# Designing a minibinder for an isochorismatase family protein

The target is an isochorismatase family protein, possibly a single domain of it. Its site comprises an exposed β-strand and the surrounding loops and helices, which a 93-residue minibinder meets mainly with one strand and one helix.

Target sequence: MREKNIDTVVITGYMTQMCCDTTARQAMHPGFSVEFISDATGTLQISNEAGTVTAEELHRAILVTQAMRFSKVLTTEQWIKDLV

Starting binder: GEAEFFDIDGIRYLIIEIRGRLIIIFFDEAFPPPPPPDPGPPPAEREIMERNRRAVFRIIRALYGGRLPPEMISAIARAFGVTEEEFREYLRQ

Predicted complex (target, then binder):
């Protein structure tokens, strides 16, 4: 039941490539608009058998992917200015 | 706007509904859980988490203007692992 006609999901928190990314993609599929807040999400450097990516590289890669098809990517400042 | 906290399988998040938006704030990866720091190695990780926390707090302050109910202050502080006084101090800025 949608009492207030919610049409947009705003993603913040940790980690950019994990819960943030997964939830943003899941919300897009049923038709929500998704706003992914770039400076209110974040991640860590990850090293494993596939290699190492810095936190900055990983975060940017996820943001670029999100903006490609799933989300509008905004900073906190932009988001606050757009709040109506 | 209304806000509700959820703790499902150790994943903690806050959901705020305002102006047709559902704002989801994941507090940490929940993974890990833990706590304990070993202060030696991860200064960069700690700084990233602190920077992200500050950005999320800016959003909360913008939404509520620093006028959060006491029960929400307690829940947010607990979720981010800060004291209530630390969070209240932030809200006064």
């Amino acid at each position: 039941m949608r009492e207030k006609n919610i049409d947009t999901v705003v993603i913040t928190g940790y980690m950019t490539q994990m819960c943030c990314d997964t939830t943003a993609r899941q919300a897009m599929h049923p038709g929500f608009s998704v706003e992914f807040i770039s400076d209110a999400t974040g991640t860590l450097q990850i090293s494993n058998e596939a290699g190492t990516v810095t936190a900055e590289e990983l975060h940017r890669a996820i943001l670029v992917t999100q903006a490609m098809r799933f989300s509008k990517v905004l900073t906190t400042e932009q988001w606050i200015k757009d709040l109506v | 706007g209304e806000a509700e906290f959820f703790d499902i399988d150790g994943i903690r998040y806050l959901i705020i509904e305002i102006r047709g938006r559902l704002i989801i704030i994941f507090f940490d990866e929940a993974f890990p859980p833990p706590p304990p720091p070993d202060p030696g190695p991860p200064p960069a990780e700690r700084e990233i988490m602190e920077r992200n926390r500050r950005a999320v707090f800016r959003i909360i302050r913008a939404l509520y203007g620093g006028r959060l109910p006491p029960e929400m202050i307690s829940a947010i502080a607990r979720a981010f692992g800060v004291t209530e006084e630390e969070f209240r101090e932030y809200l006064r800025q």

All structures and binding changes here come from computation, not observation. Each trial mutates the binder and is compared with the parent, the best design so far. Target residues are marked as such; all others are the binder's.

## The paired strand and neighboring helix

Trial 1. Ile23 rests against target Val10 and Trp79, while Glu50 has no lasting contact. Do Ile23 to Val and Glu50 to Ile loosen the binder's hold?

Prediction: No, the hold is about the same. Val23 keeps only target Val10 and Ile50 stays unengaged, so this Trp79 contact seems dispensable.

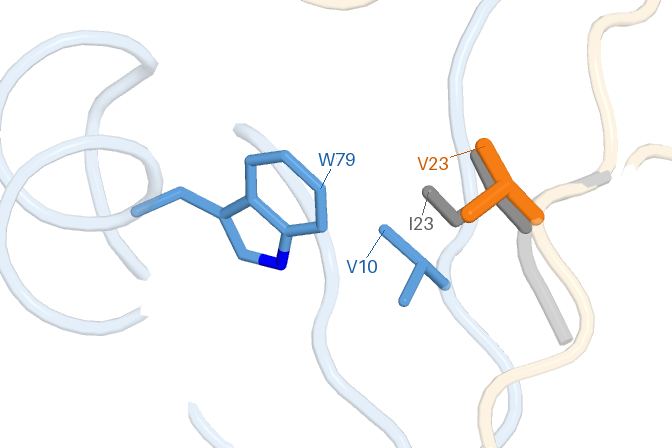
Ile23 to Val beside target Val10 and Trp79, with the old side chain gray, the new orange and target residues blue. Here and below, any dashes link polar atoms that lie close in one sampled model; some don't hold up in repeat predictions, and the text doesn't count them.

Trial 2. Met49 contacts target Tyr14 and Leu44, and Arg51 grazes target Asp39. With Met49 to Ser and Arg51 to His, would binding get stronger?

Prediction: No, it would stay about level. Ser49 gives up target Leu44 but hydrogen-bonds to Tyr14, perhaps compensating; His51 remains peripheral.

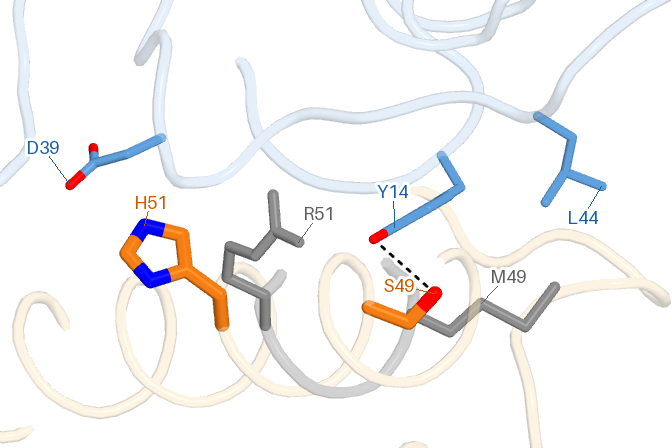
Met49 to Ser and Arg51 to His, with target Tyr14, Asp39 and Leu44.

Trial 3. Ile24 forms backbone bonds with target Val10 and Thr12; Asn52 meets target Tyr14, Ala40 and Thr41. Does the Ile24 to Gln, Asn52 to Trp variant bind more tightly?

Prediction: No, binding is essentially unchanged. Gln24 preserves the strand pairing. Trp52 trades a hydrogen bond to target Thr41 for contact with Gly13, plausibly an even exchange.

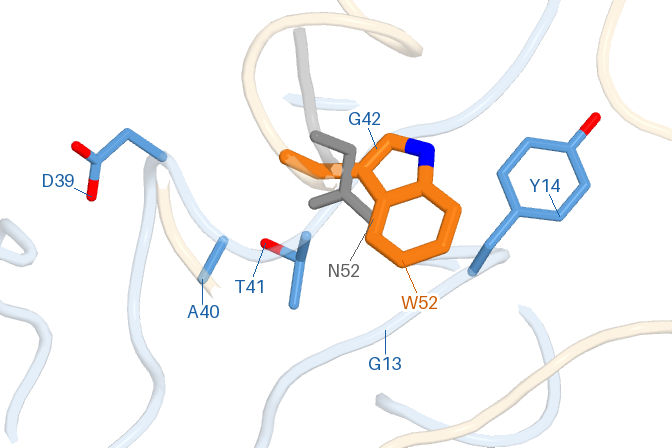
Asn52 to Trp near target Gly13, Tyr14, Ala40 and Thr41.

Trial 4. Arg19 contacts target Leu83 and Val84, Ile48 brushes target Thr43 and Ala55, and Met49 meets target Tyr14 and Leu44. Would Arg19 to Glu, Ile48 to Val and Met49 to Gln mature affinity?

Prediction: No, affinity stays flat. Glu19 and Gln49 disengage, while Val48 picks up target Tyr14 and Gly42, possibly offsetting the losses.

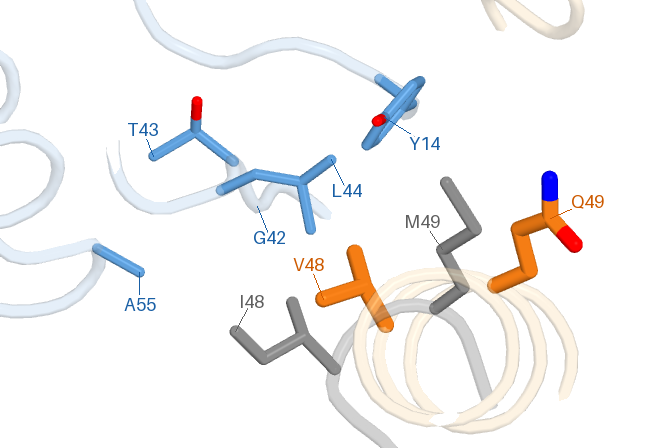
Ile48 to Val and Met49 to Gln near target Tyr14, Gly42 and Leu44.

## The strand and its flanking loops

Trial 5. Phe26 pairs with the backbone of target Thr12 and Tyr14 and covers target Gly13, Cys19, Cys20 and Thr23. Ala55 meets target Asp39 and Ala40; Glu50 is free. Do Phe26 to Leu, Glu50 to Asp and Ala55 to Val reduce the hold?

Prediction: Yes, the hold is reduced. No reliable bound structure emerges, so contacts cannot identify the cause. The parent stays.

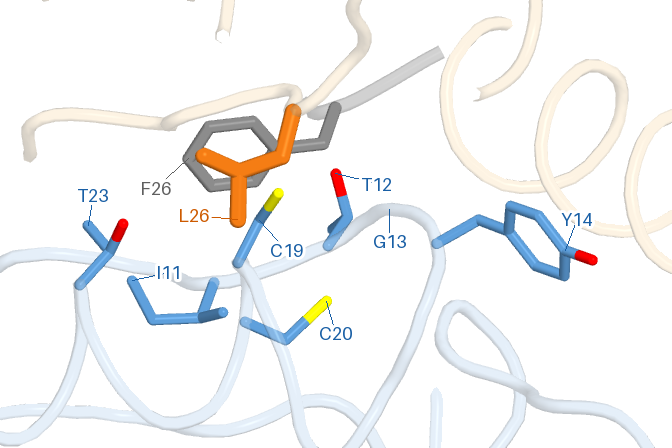
Phe26 to Leu near target Cys19, Cys20 and Thr23.

Trial 6. Glu17 touches target Ile6, Phe26 covers the target cysteines, and Ile48 is marginal. If the binder carried Glu17 to Pro, Phe26 to Asn and Ile48 to Arg, would binding strengthen?

Prediction: No, it would stay about the same. Pro17 makes only glancing contact, and Arg48 forms a salt bridge with target Glu56. Asn26 retains the backbone pairing and both cysteine contacts, suggesting the ring is replaceable in this combination.

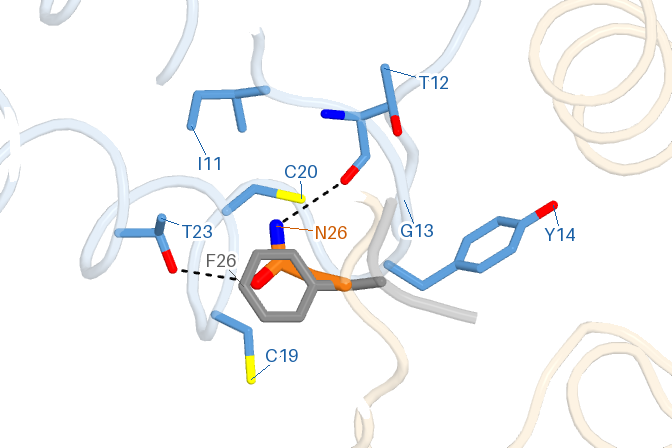
Phe26 to Asn beside target Thr12, Tyr14, Cys19 and Cys20.

Trial 7. Arg21 lies across target Thr8, Val10 and Trp79 and forms a salt bridge with target Glu35. Glu45 touches target Leu44, and Leu63 target Trp79. Do Arg21 to Ser, Glu45 to Asp and Leu63 to Phe give tighter binding?

Prediction: No, binding is weaker, and the binder's placement is uncertain. Losing the salt bridge could matter, but no mutation is isolated. The parent stays.

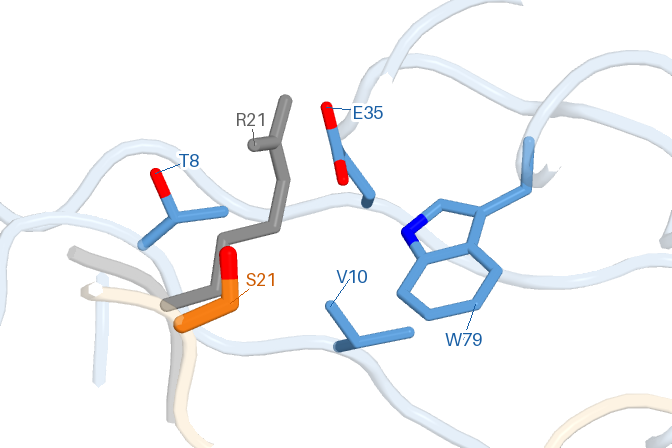
Arg21 to Ser near target Thr8, Val10, Glu35 and Trp79.

Trial 8. Gly20 bonds to the backbone of target Asp7 and Thr8, and Val56 touches target Ala40. Are Gly20 to His and Val56 to Ala affinity-maturing?

Prediction: No, affinity is little changed. His20 keeps those bonds and adds one to target Asn5. Ala56 loses contact, so a smaller residue seems tolerable there.

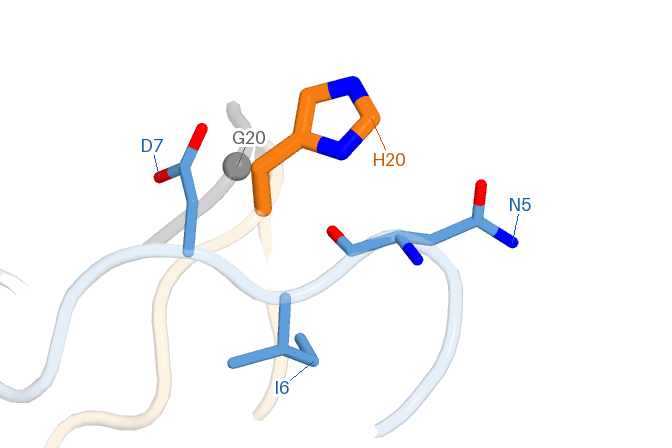
Gly20 to His beside target Asn5, Ile6 and Asp7.

Trial 9. Glu17 sits against target Ile6, and Ile23 against target Val10 and Trp79. Do Glu17 to Leu and Ile23 to Leu weaken the hold?

Prediction: No, it is essentially unaffected. Leu17 keeps its contact, while Leu23 keeps only target Val10, again suggesting that position 23 need not reach Trp79.

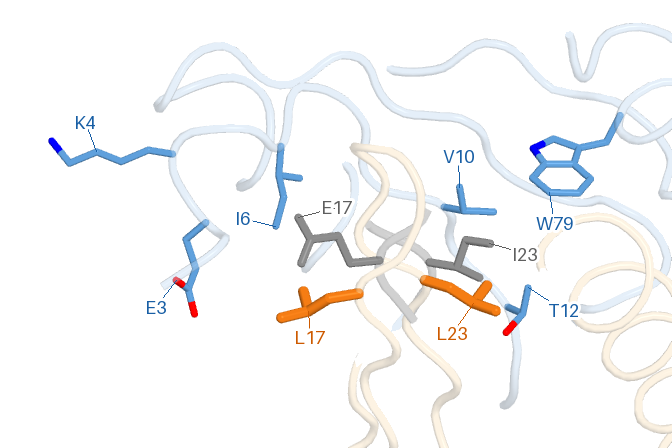
Glu17 to Leu and Ile23 to Leu near target Ile6, Val10 and Trp79.

Trial 10. Asp28 skims target Tyr14, Glu29 hydrogen-bonds to target Met15, and Ile59 lies against target Thr76 and Trp79. Would Asp28 to Val, Glu29 to Trp and Ile59 to Thr strengthen binding?

Prediction: No, it would weaken instead, with no dependable model of the complex. Polar Thr59 may suit the target tryptophan poorly, though either other mutation could be responsible. The parent stays.

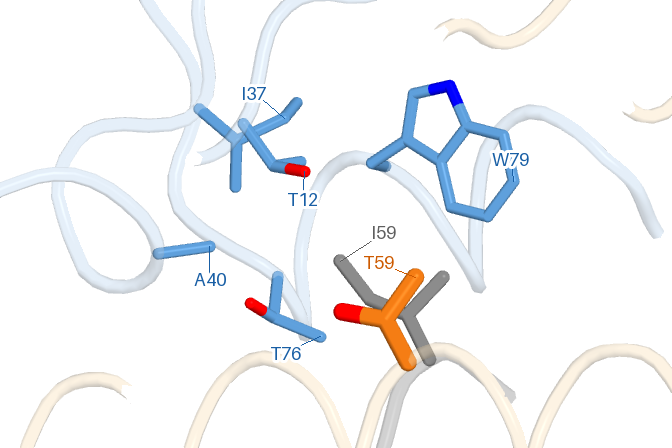
Ile59 to Thr near target Thr76 and Trp79.

Trial 11. Asp28, in the loop after the paired strand, only skims target Tyr14. Does the Asp28 to Pro variant bind more tightly than the parent?

Prediction: Yes, it binds more tightly and becomes the parent. Pro28 settles against target Tyr14. Proline rings often stack well on aromatics, and this one may also stiffen the loop.

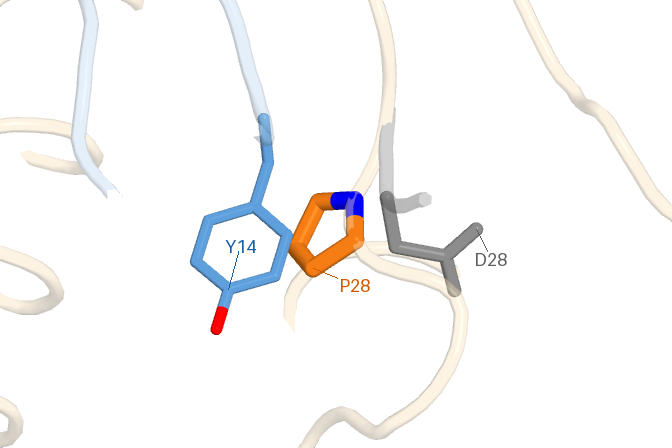
Asp28 to Pro beside target Tyr14.

## The helix face and the strand beside it

Trial 12. Asn52 hydrogen-bonds to the backbone of target Gly13 and Ala40; Ala55 touches target Asp39 and Ala40. Would Asn52 to Thr and Ala55 to Arg count as affinity-maturing?

Prediction: Yes, affinity matures, and both mutations enter the parent. Thr52 nestles against target Tyr14 and the Ala40–Gly42 loop, bonding to Thr41's backbone. Arg55 reaches target Thr76 and forms a salt bridge with Asp39. Closer fit and complementary charge may both help, but their shares are unknown.

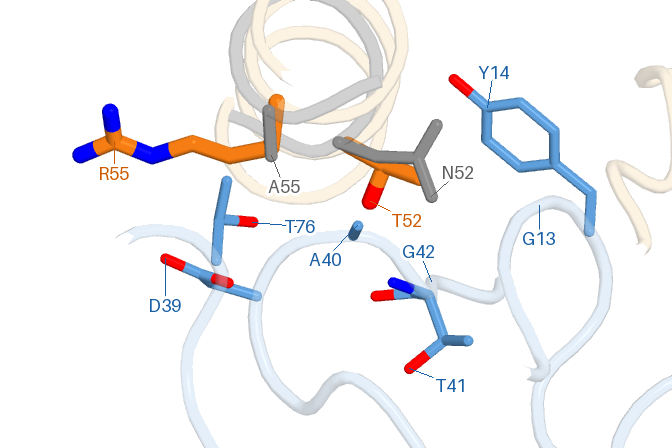
Asn52 to Thr and Ala55 to Arg near target Tyr14, Asp39, Thr41 and Thr76.

Trial 13. Phe26 pairs with target Thr12 and Tyr14 and covers the target cysteines. Does Phe26 to Pro reduce the hold?

Prediction: Yes, greatly, so the parent stays. Pro26 touches only target Cys19 and loses both backbone bonds. Unlike the tolerated asparagine, proline has no backbone NH, which probably disrupts the pairing.

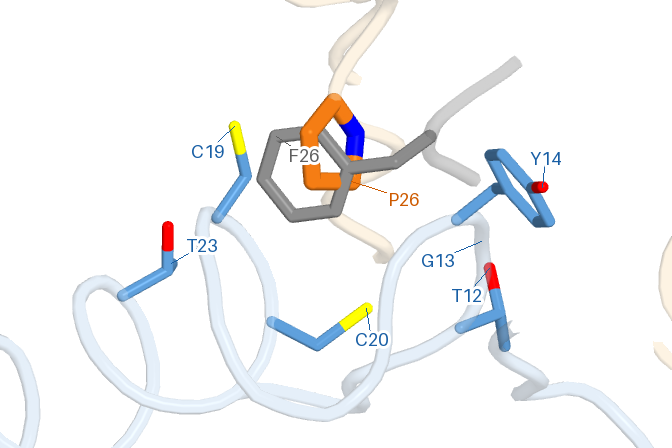
Phe26 to Pro near target Thr12, Tyr14 and Cys19.

Trial 14. Val56 lightly contacts target Thr12, Gly13 and Ala40. With Val56 to Arg, would binding get stronger?

Prediction: No, it would weaken sharply, and the parent stays. The bound arrangement is uncertain, but alanine's earlier acceptance suggests too little room for a long, charged side chain.

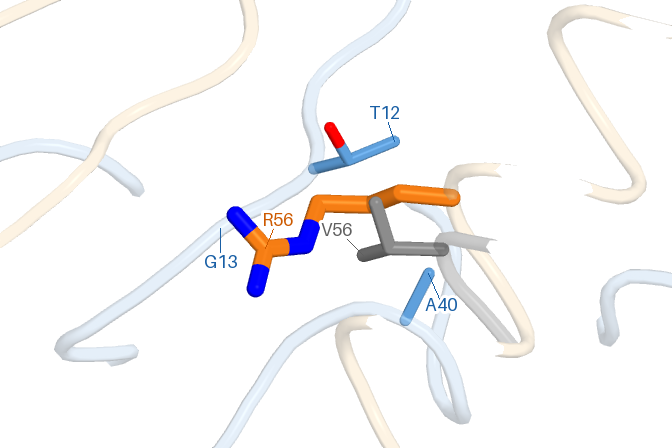
Val56 to Arg near target Thr12, Gly13 and Ala40.

Trial 15. Ile11 touches target Cys19, which Phe26 also covers while pairing with the target strand. Does the Ile11 to Val, Phe26 to Pro variant bind more tightly?

Prediction: No, binding is far weaker, and the parent stays. Val11 keeps its contact, but Pro26 again loses the pairing, probably explaining the drop.

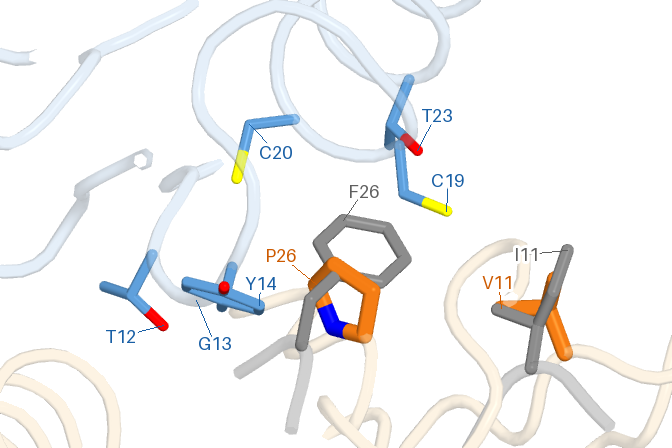
Ile11 to Val and Phe26 to Pro near target Thr12, Tyr14 and Cys19.

Trial 16. Leu63 rests on target Trp79. Would Leu63 to Ala mature affinity?

Prediction: No, it erodes affinity, so the parent stays. Ala63 scarcely reaches target Trp79 and Leu83, suggesting that leucine provides useful nonpolar packing.

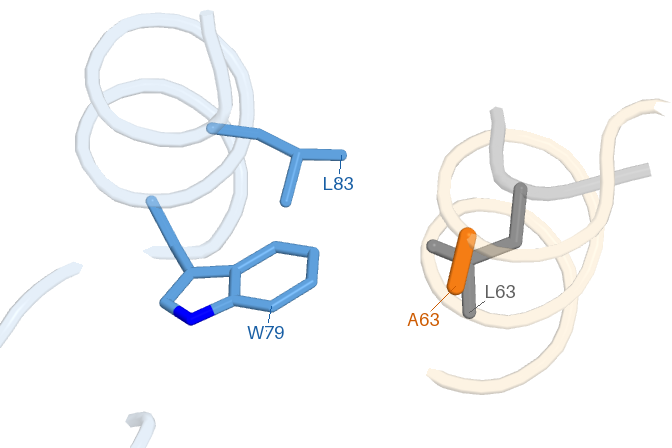
Leu63 to Ala near target Trp79 and Leu83.

Trial 17. Ile11 touches target Cys19, Glu17 meets target Ile6 near the like-charged target Glu3, and Phe31 brushes target Met15. Do Ile11 to Val, Glu17 to Arg and Phe31 to Tyr loosen the hold?

Prediction: No, the hold becomes firmer, and all three enter the parent. Val11 keeps its contact, Arg17 grazes target Ile6, and Tyr31 has no lasting partner. Relieved repulsion may contribute, but earlier variants lacking Glu17 showed no gain, so the cause remains unclear.

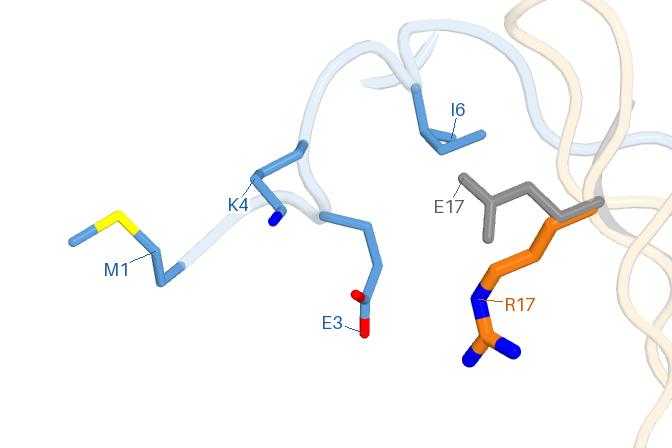
Glu17 to Arg near target Glu3 and Ile6.

Trial 18. Pro42 has no regular target contact, and Val56 lies just beside target Thr12, Gly13 and Ala40. Would Pro42 to Ser and Val56 to Arg strengthen binding?

Prediction: No, it would weaken greatly, and the parent stays. Ser42 remains free. Arg56 presses on target Thr12 while Gly20 loses its backbone bonds, as though crowding displaces the binder.

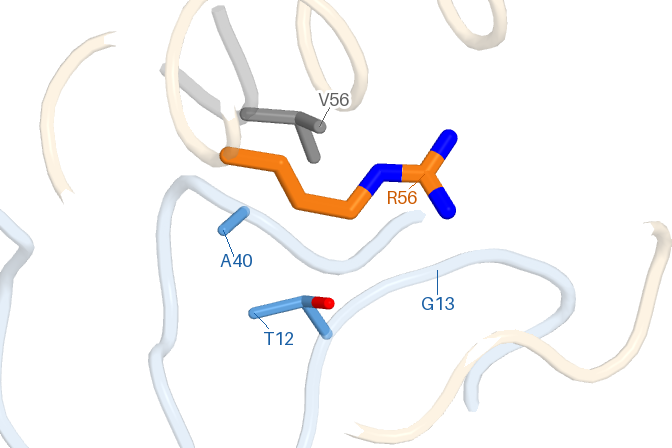
Val56 to Arg near target Thr12, Gly13 and Ala40.

Trial 19. Phe26 pairs with target Thr12 and Tyr14, Ile48 meets target Gly42, Ala55 and Glu56, and Met49 meets target Tyr14, Thr43 and Leu44. Do Phe26 to Pro, Ile48 to Arg and Met49 to Phe tighten binding?

Prediction: No, binding is far weaker, and the parent stays. Arg48 gains a salt bridge with target Glu56, and Phe49 keeps only target Tyr14. Pro26 retains its bond to target Tyr14 but not Thr12, and is again the likely cause.

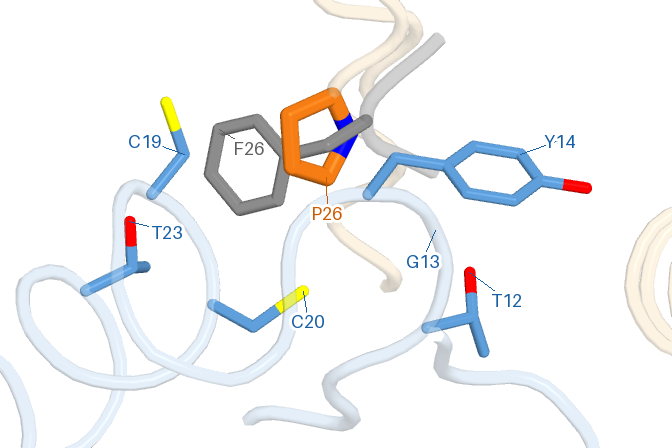
Phe26 to Pro beside target Thr12, Tyr14 and Cys19.

## The whole interface

The best design comes from trial 17 and is predicted to bind far better than the start, with a confidently modelled interface. It carries Ile11 to Val, Glu17 to Arg, Asp28 to Pro, Phe31 to Tyr, Asn52 to Thr and Ala55 to Arg.

Final binder: GEAEFFDIDGVRYLIIRIRGRLIIIFFPEAYPPPPPPDPGPPPAEREIMERTRRRVFRIIRALYGGRLPPEMISAIARAFGVTEEEFREYLRQ

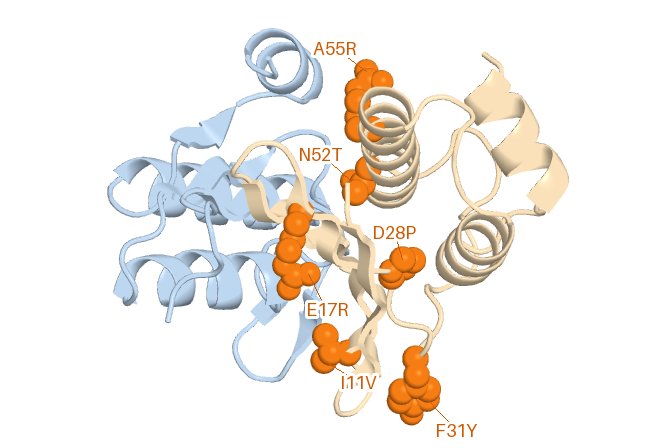
The final complex, with the target pale blue, the binder pale orange and side chains that differ from the start as orange spheres.

The predictions favor unbroken backbone pairing between binder positions 20–26 and target Asp7–Tyr14. Side chains at 23 and 24 can vary, while Phe26 covers the target cysteines and Arg21 pairs with target Glu35. Proline is favored at 28, against target Tyr14.

Along the helix, they favor threonine at 52 together with arginine at 55 by target Asp39, a small residue at 56, and leucine at 63 against target Trp79. Nonpolar Ile59 is worth retaining, though its role is not isolated. The clearest things to avoid are proline at 26, arginine at 56 and trimming Leu63 to alanine.